# Mutating a nanobody against a Limnobaculum DUF596 domain-containing protein

Target sequence: MDQFSYDENRRIFFEVLERLIKENRLKLHKKGELFSNSLDEQLTNFHREFPKTKDEMQDGLWFYFDECPAEPVWVLEDGSLEWA

Starting nanobody, numbered sequentially along the chain: QVQLQESGGGLVQAGGSLRLSCAASGTIISRNAVGWYRQAPGKERELVASISTGGTPRYADSVKGRFTISRDNAKNTVYLQMNSLKPEDTAVYYCAVPPSGTFGPFLPYLYWGQGTQVTVSS

Predicted starting complex, target first:
Amino acid sequence: MDQFSYDENRRIFFEVLERLIKENRLKLHKKGELFSNSLDEQLTNFHREFPKTKDEMQDGLWFYFDECPAEPVWVLEDGSLEWA
Amino acid sequence: QVQLQESGGGLVQAGGSLRLSCAASGTIISRNAVGWYRQAPGKERELVASISTGGTPRYADSVKGRFTISRDNAKNTVYLQMNSLKPEDTAVYYCAVPPSGTFGPFLPYLYWGQGTQVTVSS
Repeated sequence: MDQFSYDENRRIFFEVLERLIKENRLKLHKKGELFSNSLDEQLTNFHREFPKTKDEMQDGLWFYFDECPAEPVWVLEDGSLEWA
Repeated sequence: QVQLQESGGGLVQAGGSLRLSCAASGTIISRNAVGWYRQAPGKERELVASISTGGTPRYADSVKGRFTISRDNAKNTVYLQMNSLKPEDTAVYYCAVPPSGTFGPFLPYLYWGQGTQVTVSS
């Protein structure tokens, strides 16, 4: 994947993420603690830390390290959280 | 199909060193990021080190300064040098490879090796 395609995938990732959170289908947390700040602040912080290059992303292994500032938790139909 | 083979595990005294290898036939190692995971009995599998195709390493805090990941693309092999080993490093160690260029909804599907046992005695 070239840098142009990486940049497009990164944009799409954040667009989909924002939609899911606004639709109350997903929340962000770190180590089990949900963020309490605004959605805009959460996304700005995540975007700031998100790898700028394909190489730094390590094909998605970056998401598994502590350097990744946010983890997903799914909101089920009954409103409960499905912790990964 | 992707087939990964770990080697280099064994029994070692605390403070000792081991070098693990992860190899595959073909080019899967040279074209993909590679992670080393470990799983101790009764615990979840955890990512301890990874290396990009370009050679950029990352480490879990629990192993920083003690473990070094490297790759030799000519040999289609990734290594994990483990120094200053502790009994809590005892685990089965697995190499894992995500599909190239994938970062779907956070967590990529991974191809796994069979694992190699590392046992650190006091």

All structures and binding changes described here are computed predictions, not experimental observations.

## Step 1: S100D/P108R

Q: In the binder's CDR3, S100 grazes target D59, and P108 rests against target G60 and Y64. What does S100D/P108R do?

A: Predicted affinity decreases. D100 makes no stable contact, and R108 only brushes target Y64 and W74. Losing the compact proline's packing is the likely cost.

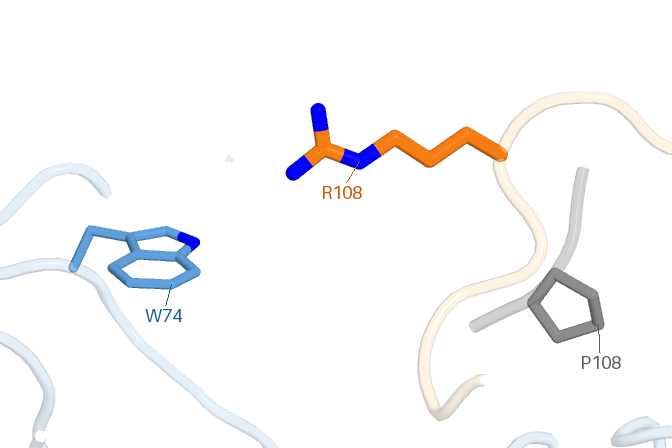
P108R near target W74, with the old binder overlaid on the new pose (old side chain gray, new orange, target blue). These views use one predicted model apiece and draw its polar contacts as dashes; only those that persist from model to model count as bonds in the text.

## Step 2: S50N/F103L

Q: Binder S50 in CDR2 hydrogen-bonds to target Q58 and touches L61 and F65. Binder F103 fills a largely aromatic target pocket including Y6, F13, F50, M57 and F63. How does S50N/F103L fare?

A: It ranks much lower, with no reliable binding pose. Asparagine may crowd the serine's site, and leucine may underfill the pocket.

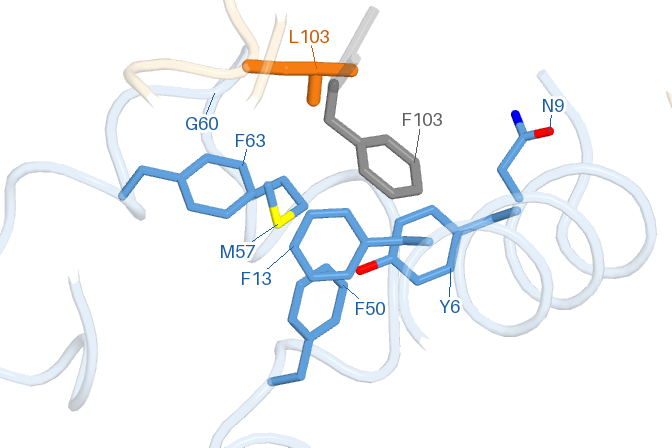
F103L among target Y6, F13, F50, M57 and F63.

## Step 3: G55S/G101Y

Q: Binder G55 has no lasting target contact, while the G101 backbone hydrogen-bonds to target D59. What follows from G55S/G101Y?

A: The pair is expected to reduce affinity. S55 adds no contact, and Y101 loses the hydrogen bond, merely skimming target M1, N9, K54 and D59. The loop may need glycine's flexibility here.

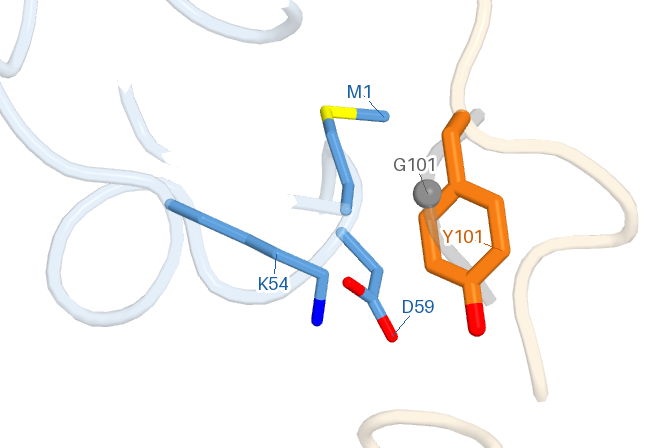
G101Y beside target M1, K54 and D59.

## Step 4: V34P/Y59S/S100V

Q: Binder V34, Y59 and S100 lightly touch target L61, F65 and D59, respectively. What happens with V34P/Y59S/S100V?

A: Predicted affinity falls sharply, and the model cannot place the binder confidently. Such faint contacts do not explain this, but proline at 34 could disrupt the nanobody's own strand.

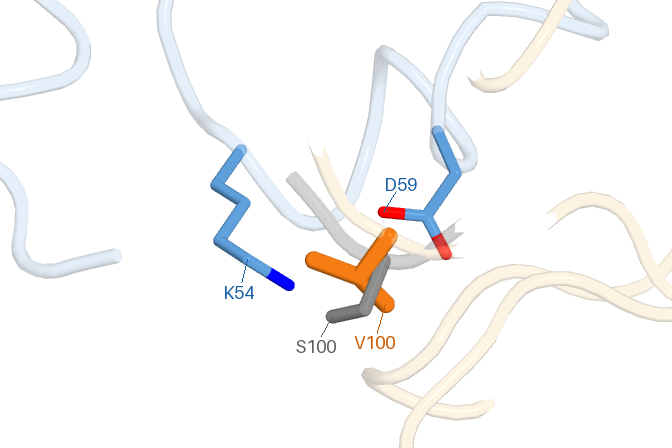
S100V near target K54 and D59, overlaid on the parent's pose.

## Step 5: S50R/F106P/L107V

Q: Binder S50 bonds to target Q58, F106 lies against target F13, L17, F46, F63 and P72, and L107 meets target Y64. How does S50R/F106P/L107V rank?

A: Far lower, without a dependable pose. Arginine may be too large for position 50, while proline removes an aromatic ring and constrains CDR3.

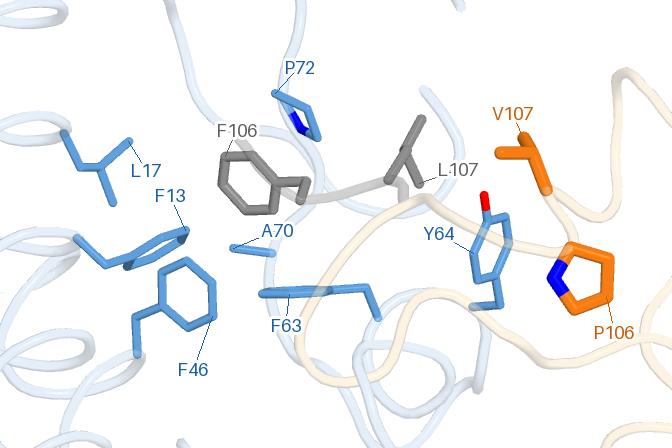
F106P/L107V near target F13, F63, Y64 and P72, overlaid on the parent's pose.

## Step 6: V34N/G35D/S52A

Q: Binder V34 and G35 in CDR1 graze target L61. Binder S52 hydrogen-bonds to target D55 and touches Q58. What is the effect of V34N/G35D/S52A?

A: It is predicted to be strongly deleterious, and no convincing complex emerges. Alanine lacks the bonding hydroxyl, and aspartate brings charge near a hydrophobic target residue. Either could contribute.

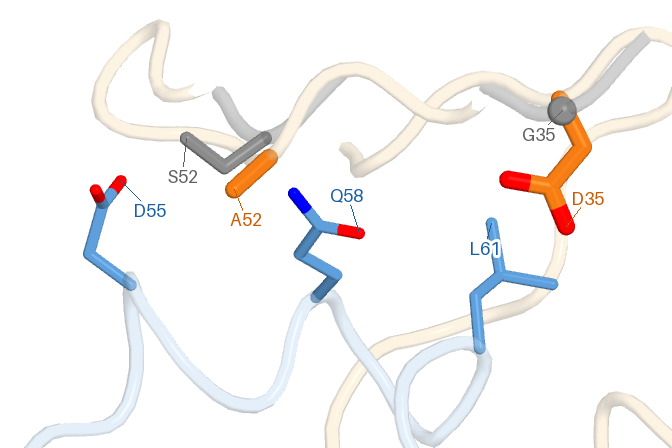
S52A/G35D near target D55, Q58 and L61, overlaid on the parent's pose.

## Step 7: R58K/F103W

Q: Binder R58 forms a salt bridge with target E67, bonds to the E56 backbone and lies along Q58, W62 and F65. Binder F103 occupies the aromatic pocket. What does R58K/F103W change?

A: It is expected to enhance affinity and becomes the parent sequence. K58 keeps the salt bridge and packing against target Q58 and F65, but loses E56 and W62. W103 retains the pocket contacts and adds target G60. The backbones of binder I51 and S52 now bond to target Q58. Fuller pocket filling is a plausible reason, although neither mutation is tested alone.

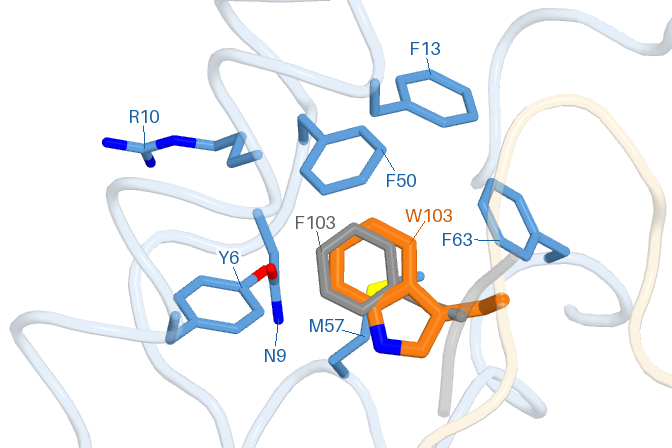
F103W among target Y6, N9, R10, F13, F50, M57 and F63.

## Step 8: I51L/G104E

Q: Binder I51 bonds through its backbone to target Q58, and G104 brushes target F13. How does I51L/G104E compare with the new parent sequence?

A: Predicted affinity decreases greatly. Both contacts persist, though binder P105 leaves target L20. The contacts explain little, but CDR3 may depend on a conformation that favors glycine at 104.

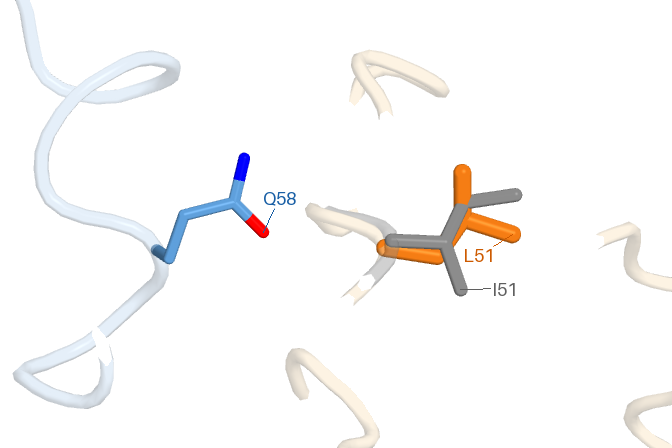
I51L beside target Q58.

## Step 9: I51R/T56S/P105S

Q: Binder I51 and T56 make backbone bonds to target Q58, and T56 also bonds to D55. Binder P105 nestles against target V16 and L20. What comes of I51R/T56S/P105S?

A: The variant ranks far lower and has no trustworthy pose. Serine preserves the hydroxyl at 56, so likelier causes are a charge at the normally inward-facing position 51 or the loss of proline's rigidity and nonpolar surface.

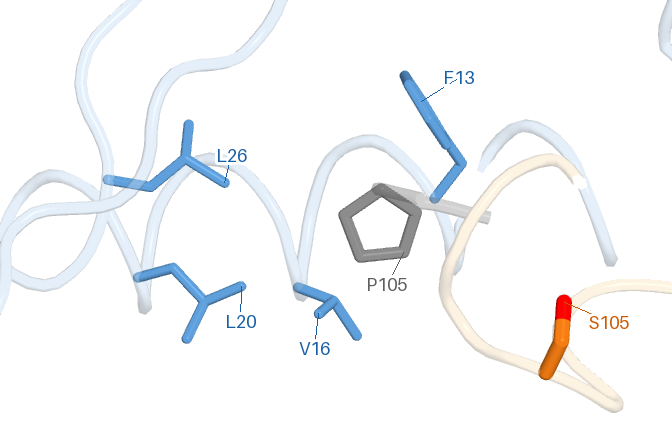
P105S near target F13, V16, L20 and L26, overlaid on the parent's pose.

## Step 10: P98L/W103F/G104P

Q: Binder P98 sits against target D59 and L61, W103 fills the pocket, and G104 skims target F13. What does P98L/W103F/G104P do?

A: It is predicted to be deleterious. L98 touches target G60 and L61, P104 makes no stable contact, and F103 keeps only target M57 and F63. Phenylalanine reaches much more of the pocket in the starting design, so the accompanying mutations probably displace the loop.

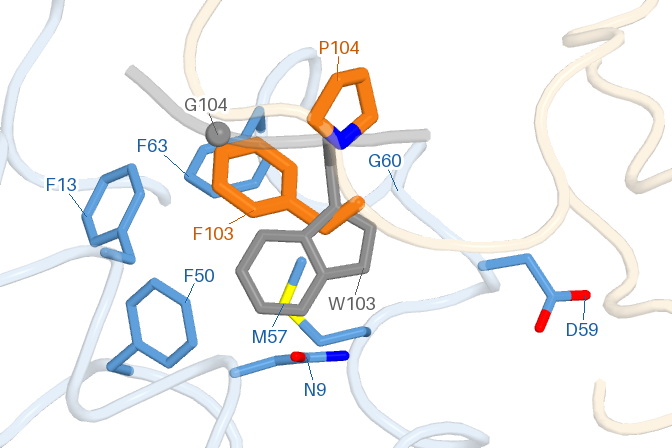
W103F/G104P near target F13, F50, M57 and F63.

## Step 11: N32H/S50Q

Q: Binder N32 grazes target D59, while S50 bonds to target Q58 beside L61 and F65. How does N32H/S50Q fare?

A: It is expected to reduce affinity greatly, and the pose becomes uncertain. Glutamine can form hydrogen bonds but is probably too long for this site, though histidine may also contribute.

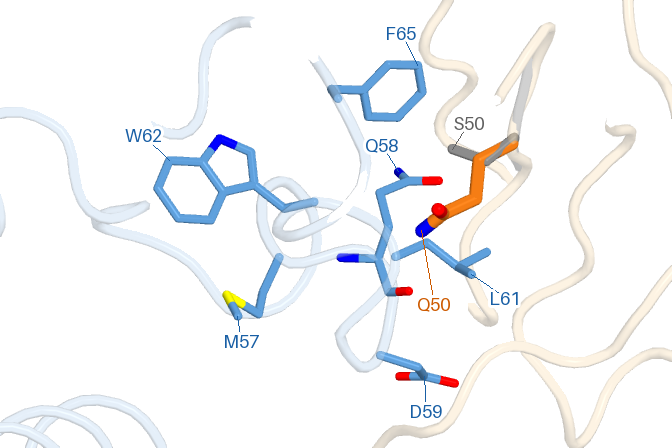
S50Q near target Q58, L61 and F65, overlaid on the parent's pose.

## Step 12: G35S/S50Q/F106Y

Q: Binder G35 and S50 both border target L61, and in this parent sequence F106 rests on target W74. Where does G35S/S50Q/F106Y rank?

A: Much lower, with no credible pose. Every variant enlarging S50 shares this result, which suggests crowding and leaves the other two mutations hard to judge.

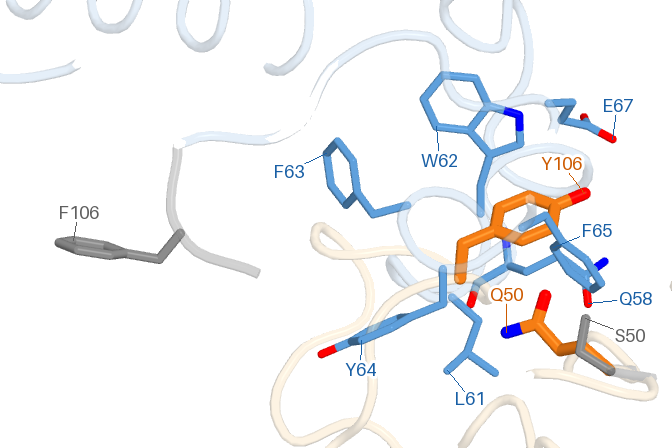
F106Y/S50Q near target Q58, L61, Y64 and F65, overlaid on the parent's pose.

## Step 13: R31I/S100D

Q: Neither binder R31 nor S100 holds a stable target contact in the parent sequence. What is the effect of R31I/S100D?

A: It is predicted to be roughly neutral, and the parent sequence stays. Neither new side chain engages the target, which probably explains the tolerance. This also points toward P108R as the costly mutation in step 1.

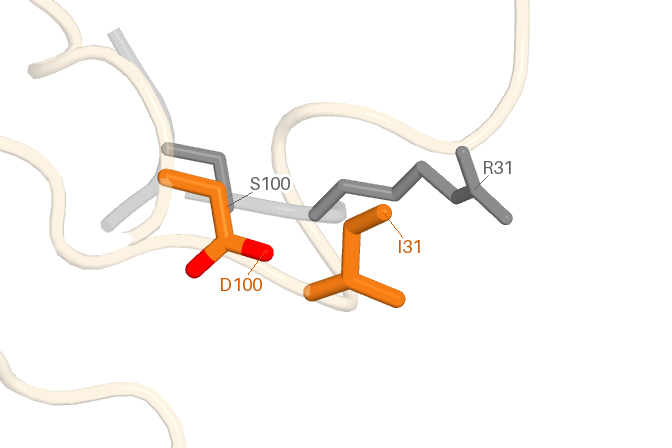
R31I/S100D, with no target residue close enough to draw.

## Step 14: S52F/P98A/F106L

Q: Binder S52 bonds to target D55 and Q58, P98 meets target D59 and L61, and F106 touches target W74. What happens with S52F/P98A/F106L?

A: Predicted affinity drops steeply, and the binder has no well-defined placement. Phenylalanine replaces a small hydrogen-bond donor with bulk, and the other mutations may loosen CDR3 packing.

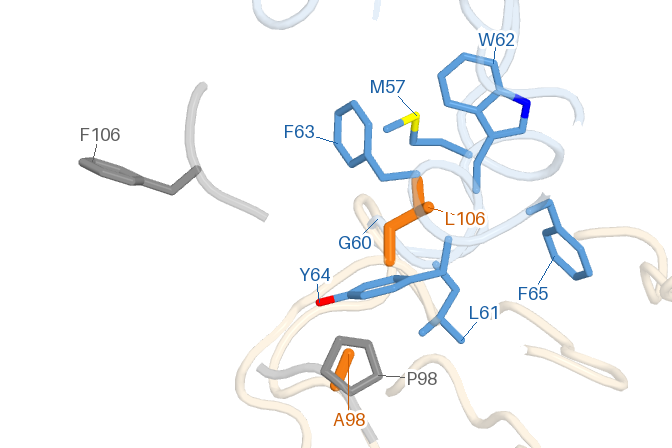
F106L/P98A near target G60, L61, F63 and Y64, overlaid on the parent's pose.

## Step 15: T53R/K58L/G104M

Q: Binder T53 brushes target D59, K58 pairs with target E67, and G104 grazes target F13. How does T53R/K58L/G104M compare?

A: It ranks lower. M104 gains packing against target I12, F13 and V16, but L58 loses the salt bridge and R53 approaches the like-charged target K54. The electrostatic costs, perhaps with the loss of glycine, seem to outweigh the added packing.

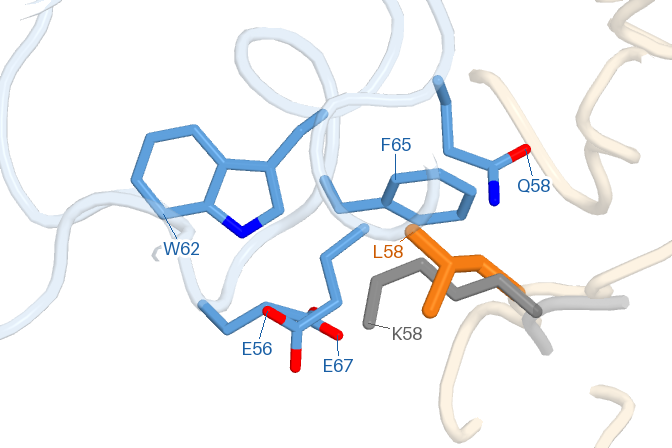
K58L near target Q58, F65 and E67.

## Step 16: G54S/T56S/L107G

Q: Binder G54 has no lasting contact in the parent sequence, T56 bonds to target D55 and Q58, and L107 lies against target F63 and Y64. What does G54S/T56S/L107G do?

A: Predicted affinity increases, and these mutations are kept. S54 adds a hydrogen bond to target D55, and S56 preserves threonine's bonds. G107 only skims target F63 and Y64, while binder L110 shifts from target Y64 to L61. The extra hydroxyl may help, and glycine may let CDR3 settle, but their effects cannot be separated.

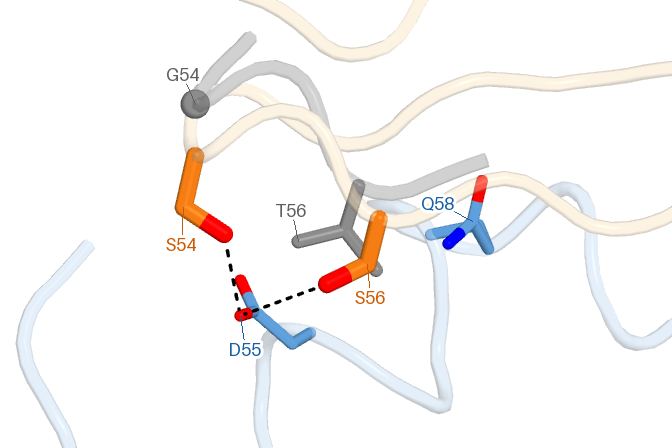
T56S/G54S beside target D55 and Q58.

## The resulting design

The best design carries G54S/T56S/R58K/F103W/L107G. It ranks far higher than the start, and its predicted interface is moderately confident.

Final sequence: QVQLQESGGGLVQAGGSLRLSCAASGTIISRNAVGWYRQAPGKERELVASISTSGSPKYADSVKGRFTISRDNAKNTVYLQMNSLKPEDTAVYYCAVPPSGTWGPFGPYLYWGQGTQVTVSS

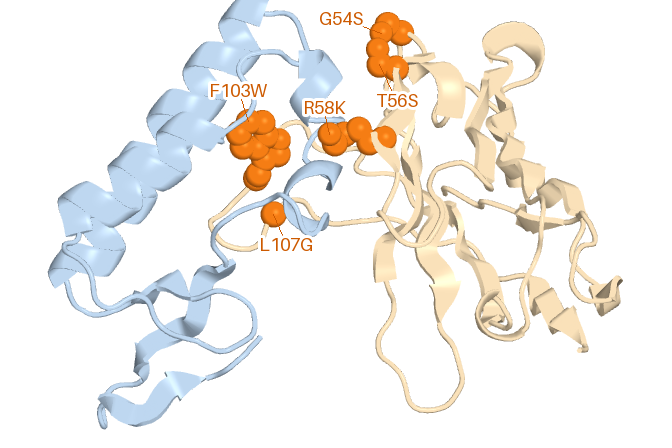
The final complex, with the target pale blue, the binder pale orange and the mutated side chains as orange spheres.

## What this target wants from a binder

In CDR3, the predictions favor a large aromatic residue at binder 103, with tryptophan filling the pocket around target Y6, F13, F50, M57 and F63. They also favor keeping G101, G104 and the prolines at 98, 105 and 108. Binder P98 covers target D59 and L61, F106 meets P72 and W74, and P108 lies against G60 and Y64. Position 107 can do without a large side chain.

In CDR2, they favor small hydroxyl side chains: serine at binder 50 for target Q58, and at 52, 54 and 56 for target D55. A positive residue at binder 58 complements target E67, while framework L47 covers target L61, Y64 and F65.

Binder positions 31 and 100 appear tolerant. The predictions argue against enlarging S50, removing the S52 hydroxyl, altering V34 or G35, and placing positive charge near target K54, although each of these warnings comes from mutations made in combination.